The target is a DUF1761 domain-containing protein from Gammaproteobacteria. Its binding site is a largely helical surface, rich in aromatic and aliphatic side chains with some acidic ones among them, and the binder is a 64-residue minibinder.

Target sequence: MLNVSLGKFVWTFVVAYFFCSMLNWGIAEFLLNDWAAPYFEGFVRSGDGASASINIVKMSVGFGIVLFISAWWFSTIQAPTSWVVRAIYVGTMVSVAAFFGTYTFISGWGNVNWWPLMVTAVCDTGSIVPGTLLLGWLQTLGRN

Starting binder sequence: MFPFYKSKKSKKTRLKAFIRYFLTFAVVLLKIVAAYTGDPKIKEAAERLEKLSKKIFKELDKLD

Predicted complex (target, then binder):
């Protein structure tokens, strides 16, 4: 059962999702992309022309699913009792499955280098864990 | 995972756009949440962020 009202879960999730998405974009755009782009050439859509464009909707939905699972898990368990520790625990566990597990699986049949995918998984974890922490903090605010 | 491709725009131009988008939407979102919840702490946070964003936009305009 949710530890907070459904309404509180929804608004805290929406705020956390916005933050998490912007953080992920910032990390990718300003820290990772210049180094990573050559390793993913031919694998990532070129961005040339409408049919080759990056599909932001699919990316946003996928990322939202990952954060939703982290948010739901965080909001339905009571241990660890420290919300900070709980957010880090849940965010990390979800990230290991969603990024490290799936990226390793993809590198097993995809023509893409494993190591850059793992670096990317670390960066994606660096978005989900802070996003889950923000969710937790927001849930300490206001009325239930 | 966010897409990896080289942008034709400079990092300075991209950073300014990112900051403008982030702050503009963050302020709007917090105002909507404050109105929905009626929570004075969220309203205060939205007002503080709006004030800060205006100062930041002034500094960004100096770089244009």
């Amino acid at each position: 059962m949710l530890n907070v009202s459904l309404g509180k879960f929804v608004w805290t999730f929406v705020v956390a999702y916005f933050f998490c998405s912007m953080l992920n974009w910032g990390i990718a755009e300003f820290l990772l992309n210049d180094w990573a782009a050559p390793y993913f050439e031919g694998f990532v859509r070129s961005g040339d022309g409408a049919s080759a464009s990056i599909n932001i909707v699919k990316m946003s939905v996928g990322f939202g699913i990952v954060l939703f699972i982290s948010a739901w898990w965080f909001s339905t368990i009571q241990a660890p009792t420290s919300w900070v520790v709980r957010a880090i625990y849940v965010g990390t566990m979800v990230s290991v499955a969603a990024f490290f597990g799936t990226y390793t699986f993809i590198s097993g049949w995809g023509n893409v280098n494993w190591w850059p995918l793992m670096v990317t998984a670390v960066c994606d974890t660096g978005s989900i864990v802070p996003g889950t922490l923000l969710l937790g903090w927001l849930q300490t605010l206001g009325r239930n | 995972m966010f897409p990896f491709y080289k942008s034709k725009k400079s990092k300075k131009t991209r950073l300014k756009a990112f900051i403008r988008y982030f702050l503009t939407f963050a302020v709007v979102l917090l105002k909507i949440v404050a109105a929905y919840t009626g929570d004075p702490k969220i309203k205060e946070a939205a007002e503080r962020l709006e004030k800060l964003s205006k100062k930041i936009f002034k500094e960004l305009d100096k770089l244009d």

At the outset, the binder's N-terminal loop lies against target residues including Trp25, Phe40 and Met59, while its first helix runs from the target's Asp34 and Glu29 past Met22 to Trp11. All structures and outcomes here come from computed predictions, not from measurements. Each variant is made from, and compared with, the best design so far, called the incumbent.

## Variant 1: position 22

With isoleucine in place of the binder's Phe22, the modelled interface deteriorates. The original ring rests against the target's Phe18 and Met22, and a shorter, branched side chain may fail to reach them. The variant cannot be placed reliably, so its contacts are unknown.

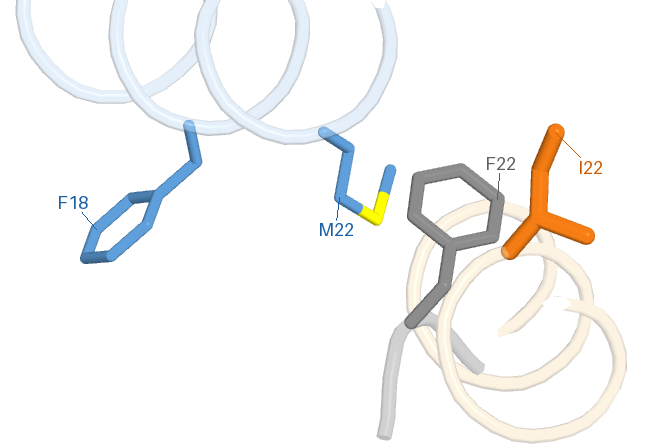
Isoleucine (orange) in place of binder Phe22 (gray), with target Phe18 and Met22 (blue). These views use one predicted model apiece and draw its polar contacts as dashes; some don't hold up in repeat predictions, and the text doesn't count them.

## Variant 2: positions 18 and 22

Serine in place of binder Phe18, together with isoleucine in place of Phe22, gives much lower predicted affinity. The binder's Phe18 covers a patch formed by target Met22, Trp25, Gly26 and Phe30. Small, polar serine probably leaves it bare, though no dependable structure emerges to confirm this.

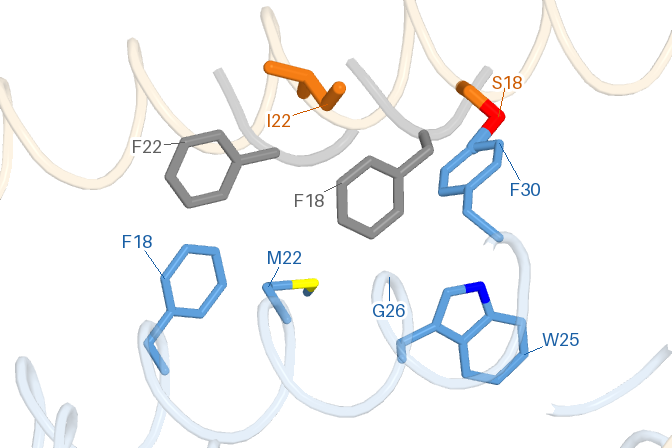
Serine and isoleucine in place of binder Phe18 and Phe22, with target Phe18, Met22, Trp25, Gly26 and Phe30.

## Variant 3: position 18

Methionine in place of binder Phe18 underperforms by a wide margin in silico, and the binding geometry is again uncertain. Hydrophobicity alone seems insufficient here. Target Gly26 has no side chain, which plausibly leaves room for a flat ring between Trp25 and Phe30.

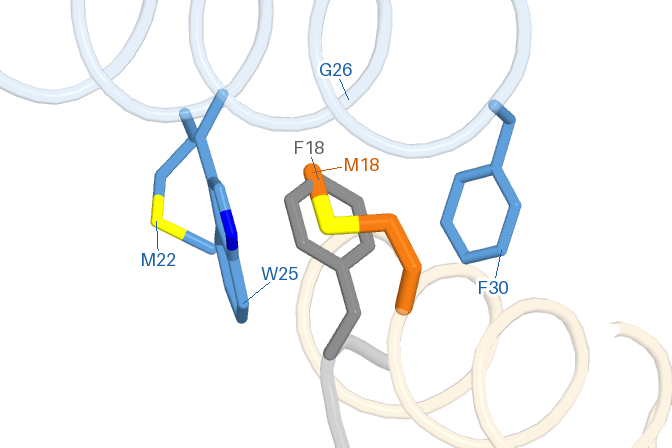
Methionine in place of binder Phe18, with target Met22, Trp25, Gly26 and Phe30.

## Variant 4: positions 22 and 26

Predicted affinity is lower with methionine in place of binder Phe22 and tyrosine in place of Ala26. Both original residues touch the target's Phe18. Removing one ring may cost packing and adding another may cause crowding, but the effects cannot be separated, and the variant has no trustworthy pose.

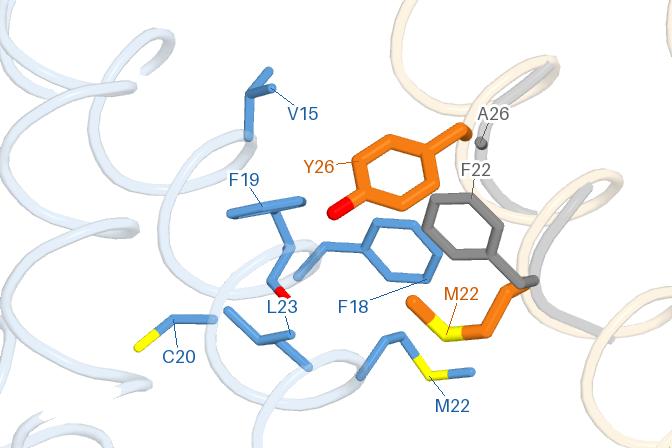
Methionine and tyrosine in place of binder Phe22 and Ala26, laid onto the earlier pose, with target Val15, Phe18, Phe19 and Met22.

## Variant 5: position 1

With proline in place of binder Met1, the modelled interface improves. Methionine only grazes the target, whereas proline settles against its Tyr103, Thr120 and Asp124. Nearby, binder Phe2 gains a backbone hydrogen bond to target Asn24, and binder Phe4 and Tyr5 gain contact with target Ala28 and Glu29, respectively. A compact, rigid first residue may help seat the whole loop. This variant becomes the incumbent.

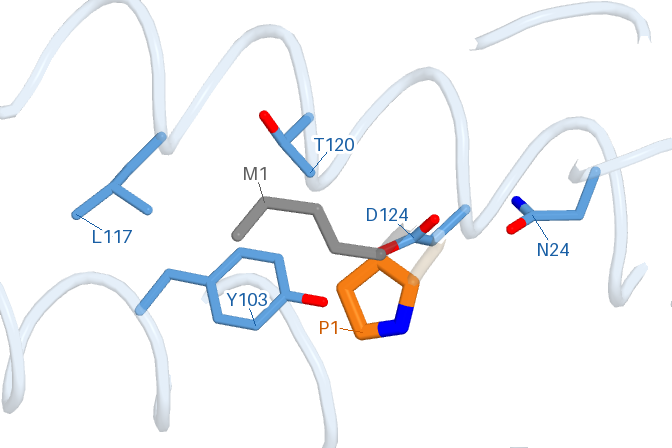
Proline in place of binder Met1, with target Asn24, Tyr103, Thr120 and Asp124.

## Variant 6: position 3

Phenylalanine in place of binder Pro3 lowers predicted affinity. Proline nestles against target Val44, Ile54 and Met59, while the larger ring merely brushes Asn33 and Met59. Binder Phe4 also loses target Ala28, Ala36 and Ala37, suggesting that proline's constrained backbone helps position its neighbour.

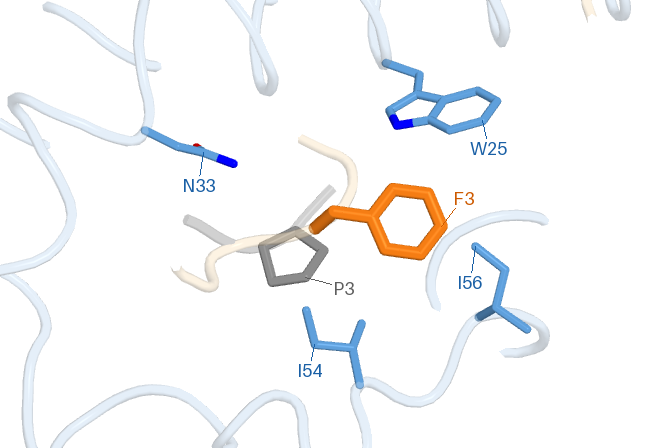
Phenylalanine in place of binder Pro3, with the old binder laid onto the new pose near target Trp25, Asn33, Ile54 and Ile56.

## Variant 7: position 6

The variant with histidine in place of binder Lys6 underperforms in silico. A salt bridge to target Glu41 gives way to packing against Ala37, as might be expected of a shorter, mostly neutral side chain. Binder Arg14 gains a salt bridge to target Asp34, but binder Phe4 sheds part of its packing, so the cost may involve loop position as well as charge.

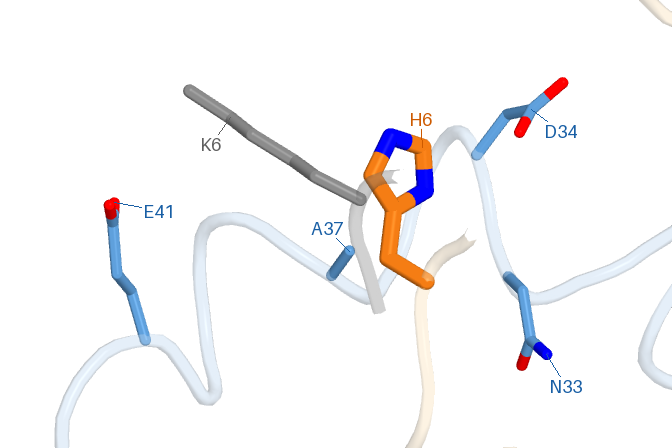
Histidine in place of binder Lys6, with target Asn33, Asp34, Ala37 and Glu41.

## Variant 8: position 4

The modelled interface deteriorates with leucine in place of binder Phe4. Phenylalanine occupies a mostly nonpolar pocket that includes target Leu32, Ala36, Phe40 and Thr120, whereas leucine only skims Asn33. Binder Tyr5 and Lys6 also lose their links to target Glu29 and Glu41. Leucine apparently fails to seat in the pocket, unsettling the adjacent loop.

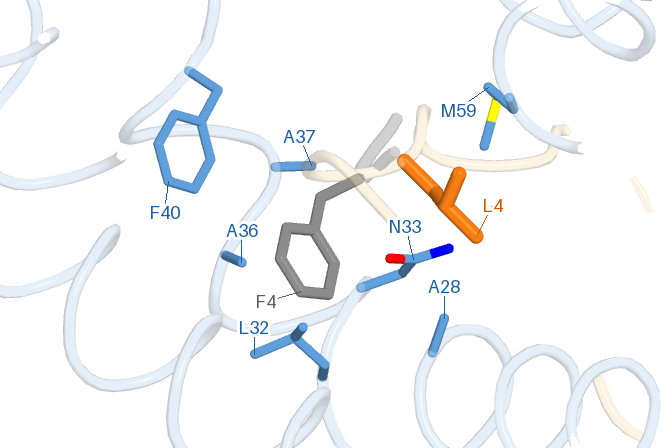
Leucine in place of binder Phe4, with target Leu32, Asn33, Ala36 and Phe40.

## Variant 9: positions 2 and 18

Leucine in place of binder Phe2 and asparagine in place of Phe18 sharply lower predicted affinity. Both original rings touch target Trp25, and Phe2 also meets target Met59. No reliable arrangement is found for the variant. Losing Phe18 could be explanation enough, given the earlier results, so leucine's effect remains unknown.

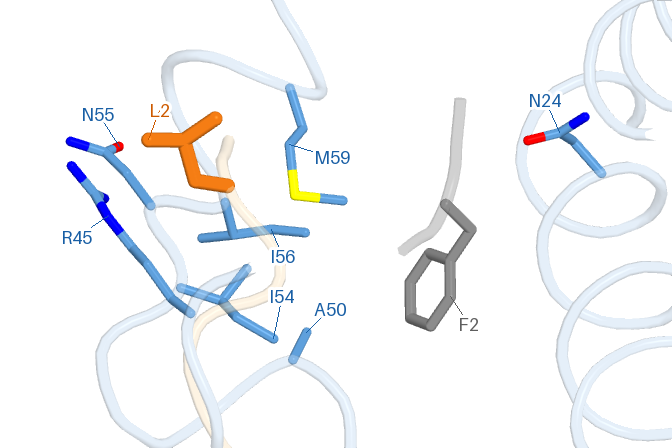
Leucine in place of binder Phe2, laid onto the earlier pose, with target Asn24, Ile54, Ile56 and Met59.

## Variant 10: position 36

Asparagine in place of binder Tyr36 outperforms the incumbent in silico. Both residues lie against target Trp11, so that contact does not explain the gain. The smaller side chain may let the helix settle differently: binder Ile32 and Val33 now reach target Val15, and Val33 also meets target Leu138. Although binder Phe2 and Tyr5 lose hydrogen bonds, Asn36 is carried forward alongside Pro1.

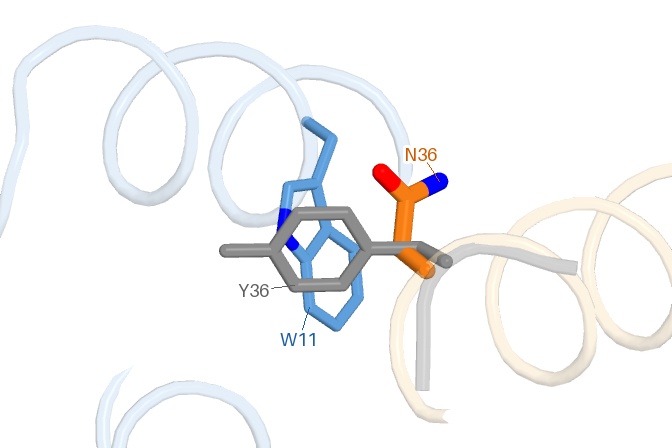
Asparagine in place of binder Tyr36, with the old binder laid onto the new pose beside target Trp11.

## Variant 11: positions 2 and 15

With aspartate in place of binder Phe2 and glutamate in place of Leu15, the modelled interface deteriorates severely. Aspartate gives up the ring's packing against target Asn24, Trp25 and Met59. It forms a hydrogen bond to target Asn33 but brings negative charge close to Glu29. Binder Glu15 keeps leucine's contact with target Phe30. Lost packing and repulsion at position 2 are plausible causes, though neither mutation is tested alone.

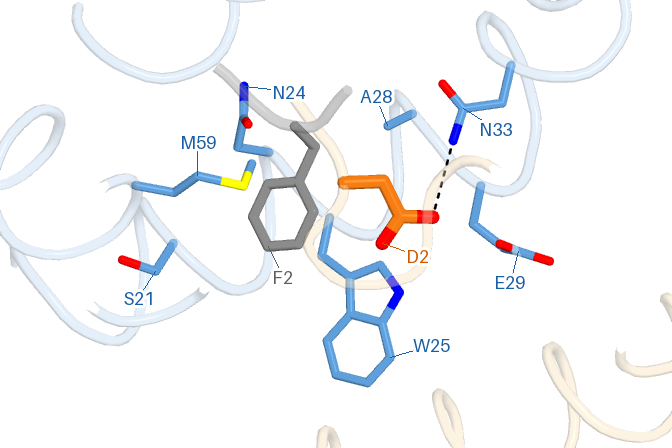
Aspartate in place of binder Phe2, with target Asn24, Trp25, Glu29, Asn33 and Met59.

## Variant 12: position 18

Predicted affinity is far lower with lysine in place of binder Phe18. Lysine still touches target Trp25 and Phe30 and adds a salt bridge to Glu29, but it abandons Met22 and Gly26. The new charge pair seems a poor exchange for a ring covering this nonpolar patch.

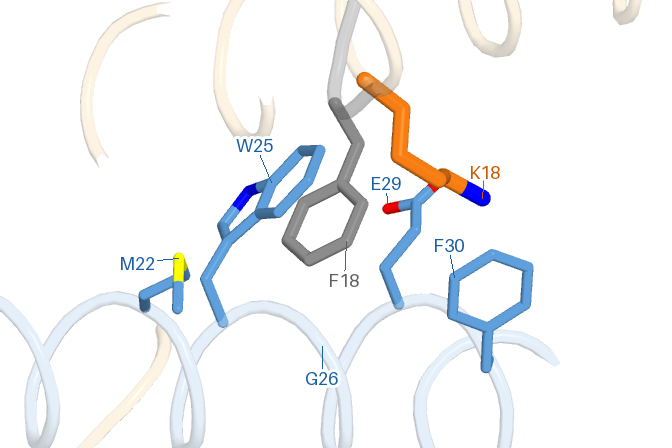
Lysine in place of binder Phe18, with target Met22, Trp25, Gly26, Glu29 and Phe30.

## Variant 13: position 9

Phenylalanine in place of binder Lys9 leaves predicted affinity essentially unchanged, and the incumbent stays. Lysine makes only glancing contact with target Asp48 and Gly49, and phenylalanine finds no lasting partner. A hydrophobic ring presumably offers little where it has no surface to cover.

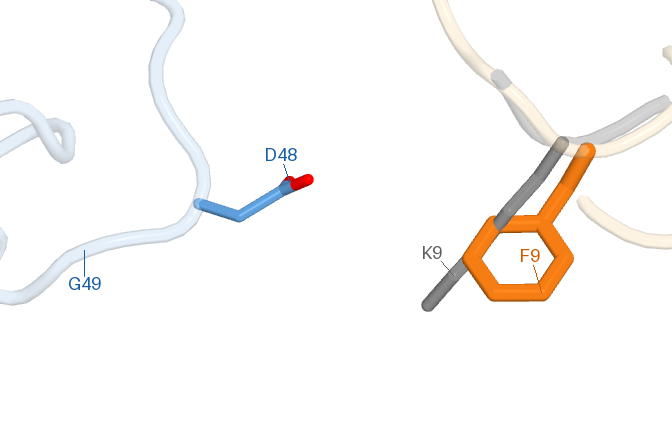
Phenylalanine in place of binder Lys9, with target Asp48 and Gly49.

## Variant 14: position 1

Histidine in place of binder Pro1 underperforms in silico. In the incumbent, proline sits against target Phe63 and Asp124. Histidine, like methionine before it, hardly engages the target, and binder Phe4 loses target Ala28, Leu32 and Asn33 while gaining Val44. This supports the idea that a compact, rigid terminus fits better.

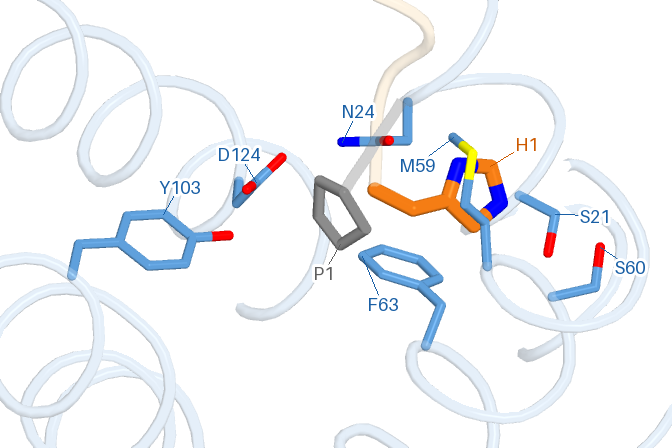
Histidine in place of binder Pro1, with target Asn24, Met59, Phe63 and Asp124.

## Variant 15: positions 15 and 29

Arginine in place of binder Leu15 and serine in place of Leu29 give higher predicted affinity. Arginine's long side chain preserves contact with target Phe30 while adding a salt bridge to Glu29 and a hydrogen bond to that residue's backbone. Serine keeps contact with target Val15 but loses target Phe18. The binder's loop also shifts, with Phe2 regaining its backbone hydrogen bond to target Asn24. Charge pairing is an attractive explanation, but neither mutation can be credited separately. Both enter the incumbent.

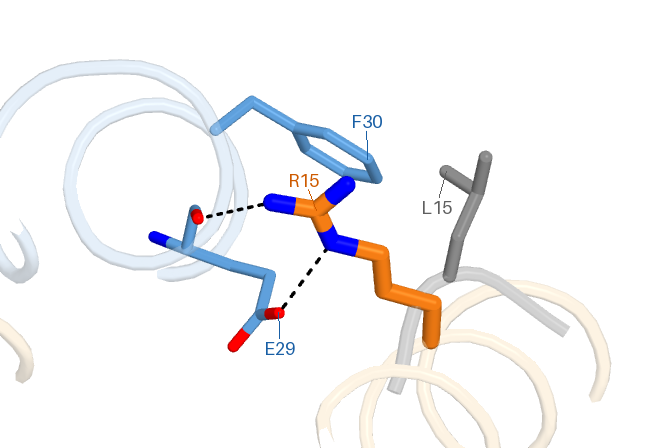
Arginine in place of binder Leu15, with target Glu29 and Phe30.

## Variant 16: position 4

With isoleucine in place of binder Phe4, the modelled interface holds about steady, and the incumbent is retained. Isoleucine keeps target Phe40 and Thr120, trading Val44, Tyr103 and Leu117 for Leu32 and Ala36. The pocket therefore seems not to require an aromatic ring. The contrast with leucine could reflect side-chain shape or the different incumbent in which each is tested.

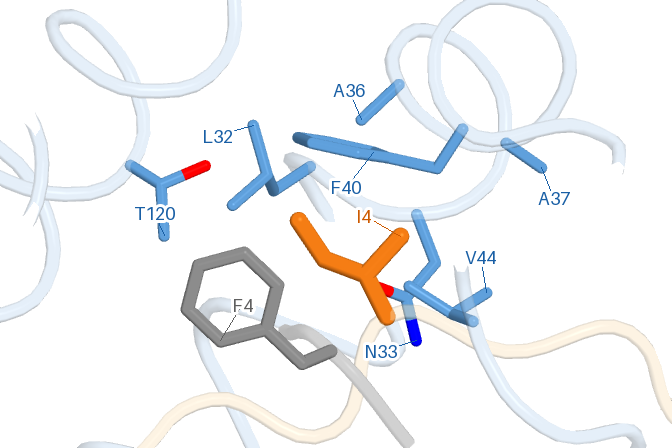
Isoleucine in place of binder Phe4, with target Leu32, Ala36, Phe40, Val44 and Thr120.

## The final design and what the target favors

The best design overall is variant 15, which carries Pro1, Arg15, Ser29 and Asn36. It far outperforms the starting binder in silico, and its interface is predicted with confidence.

Final binder sequence: PFPFYKSKKSKKTRRKAFIRYFLTFAVVSLKIVAANTGDPKIKEAAERLEKLSKKIFKELDKLD

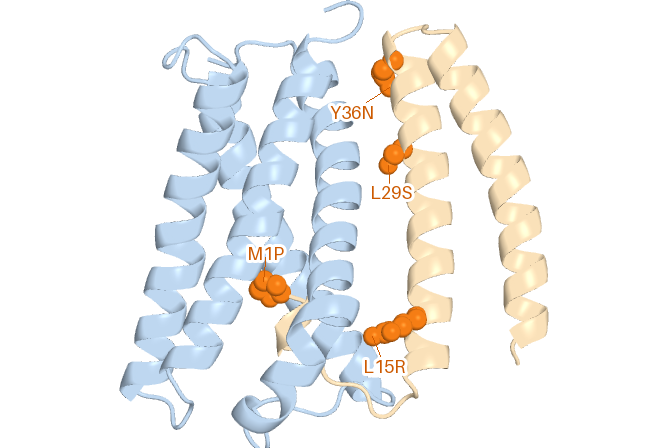
The final complex, with the target pale blue, the binder pale orange and side chains that differ from the start as orange spheres.

Along the binder's first helix, the predictions most strongly favor phenylalanine at position 18, covering target Met22, Trp25, Gly26 and Phe30. They also favor keeping binder Phe22 against target Met22. Arginine at position 15, facing target Glu29, is favored in combination with serine at 29. Near target Trp11 and Val15, asparagine is preferred to tyrosine at binder position 36, with Ile32 and Val33 supplying nonpolar packing.

In the binder's N-terminal loop, the predictions favor prolines at positions 1 and 3 and a hydrophobic residue at 4, either phenylalanine or isoleucine, that reaches target Phe40 and Thr120. Lysine is preferred to histidine at position 6. Binder Phe2 appears worth keeping against target Trp25 and Met59, although it is never changed alone.

The predictions argue against exchanging the binder's Phe18 for flexible or polar side chains, even to gain a salt bridge, and against putting bulky residues in place of the loop prolines. More tentatively, they discourage acidic residues near the target's Glu29.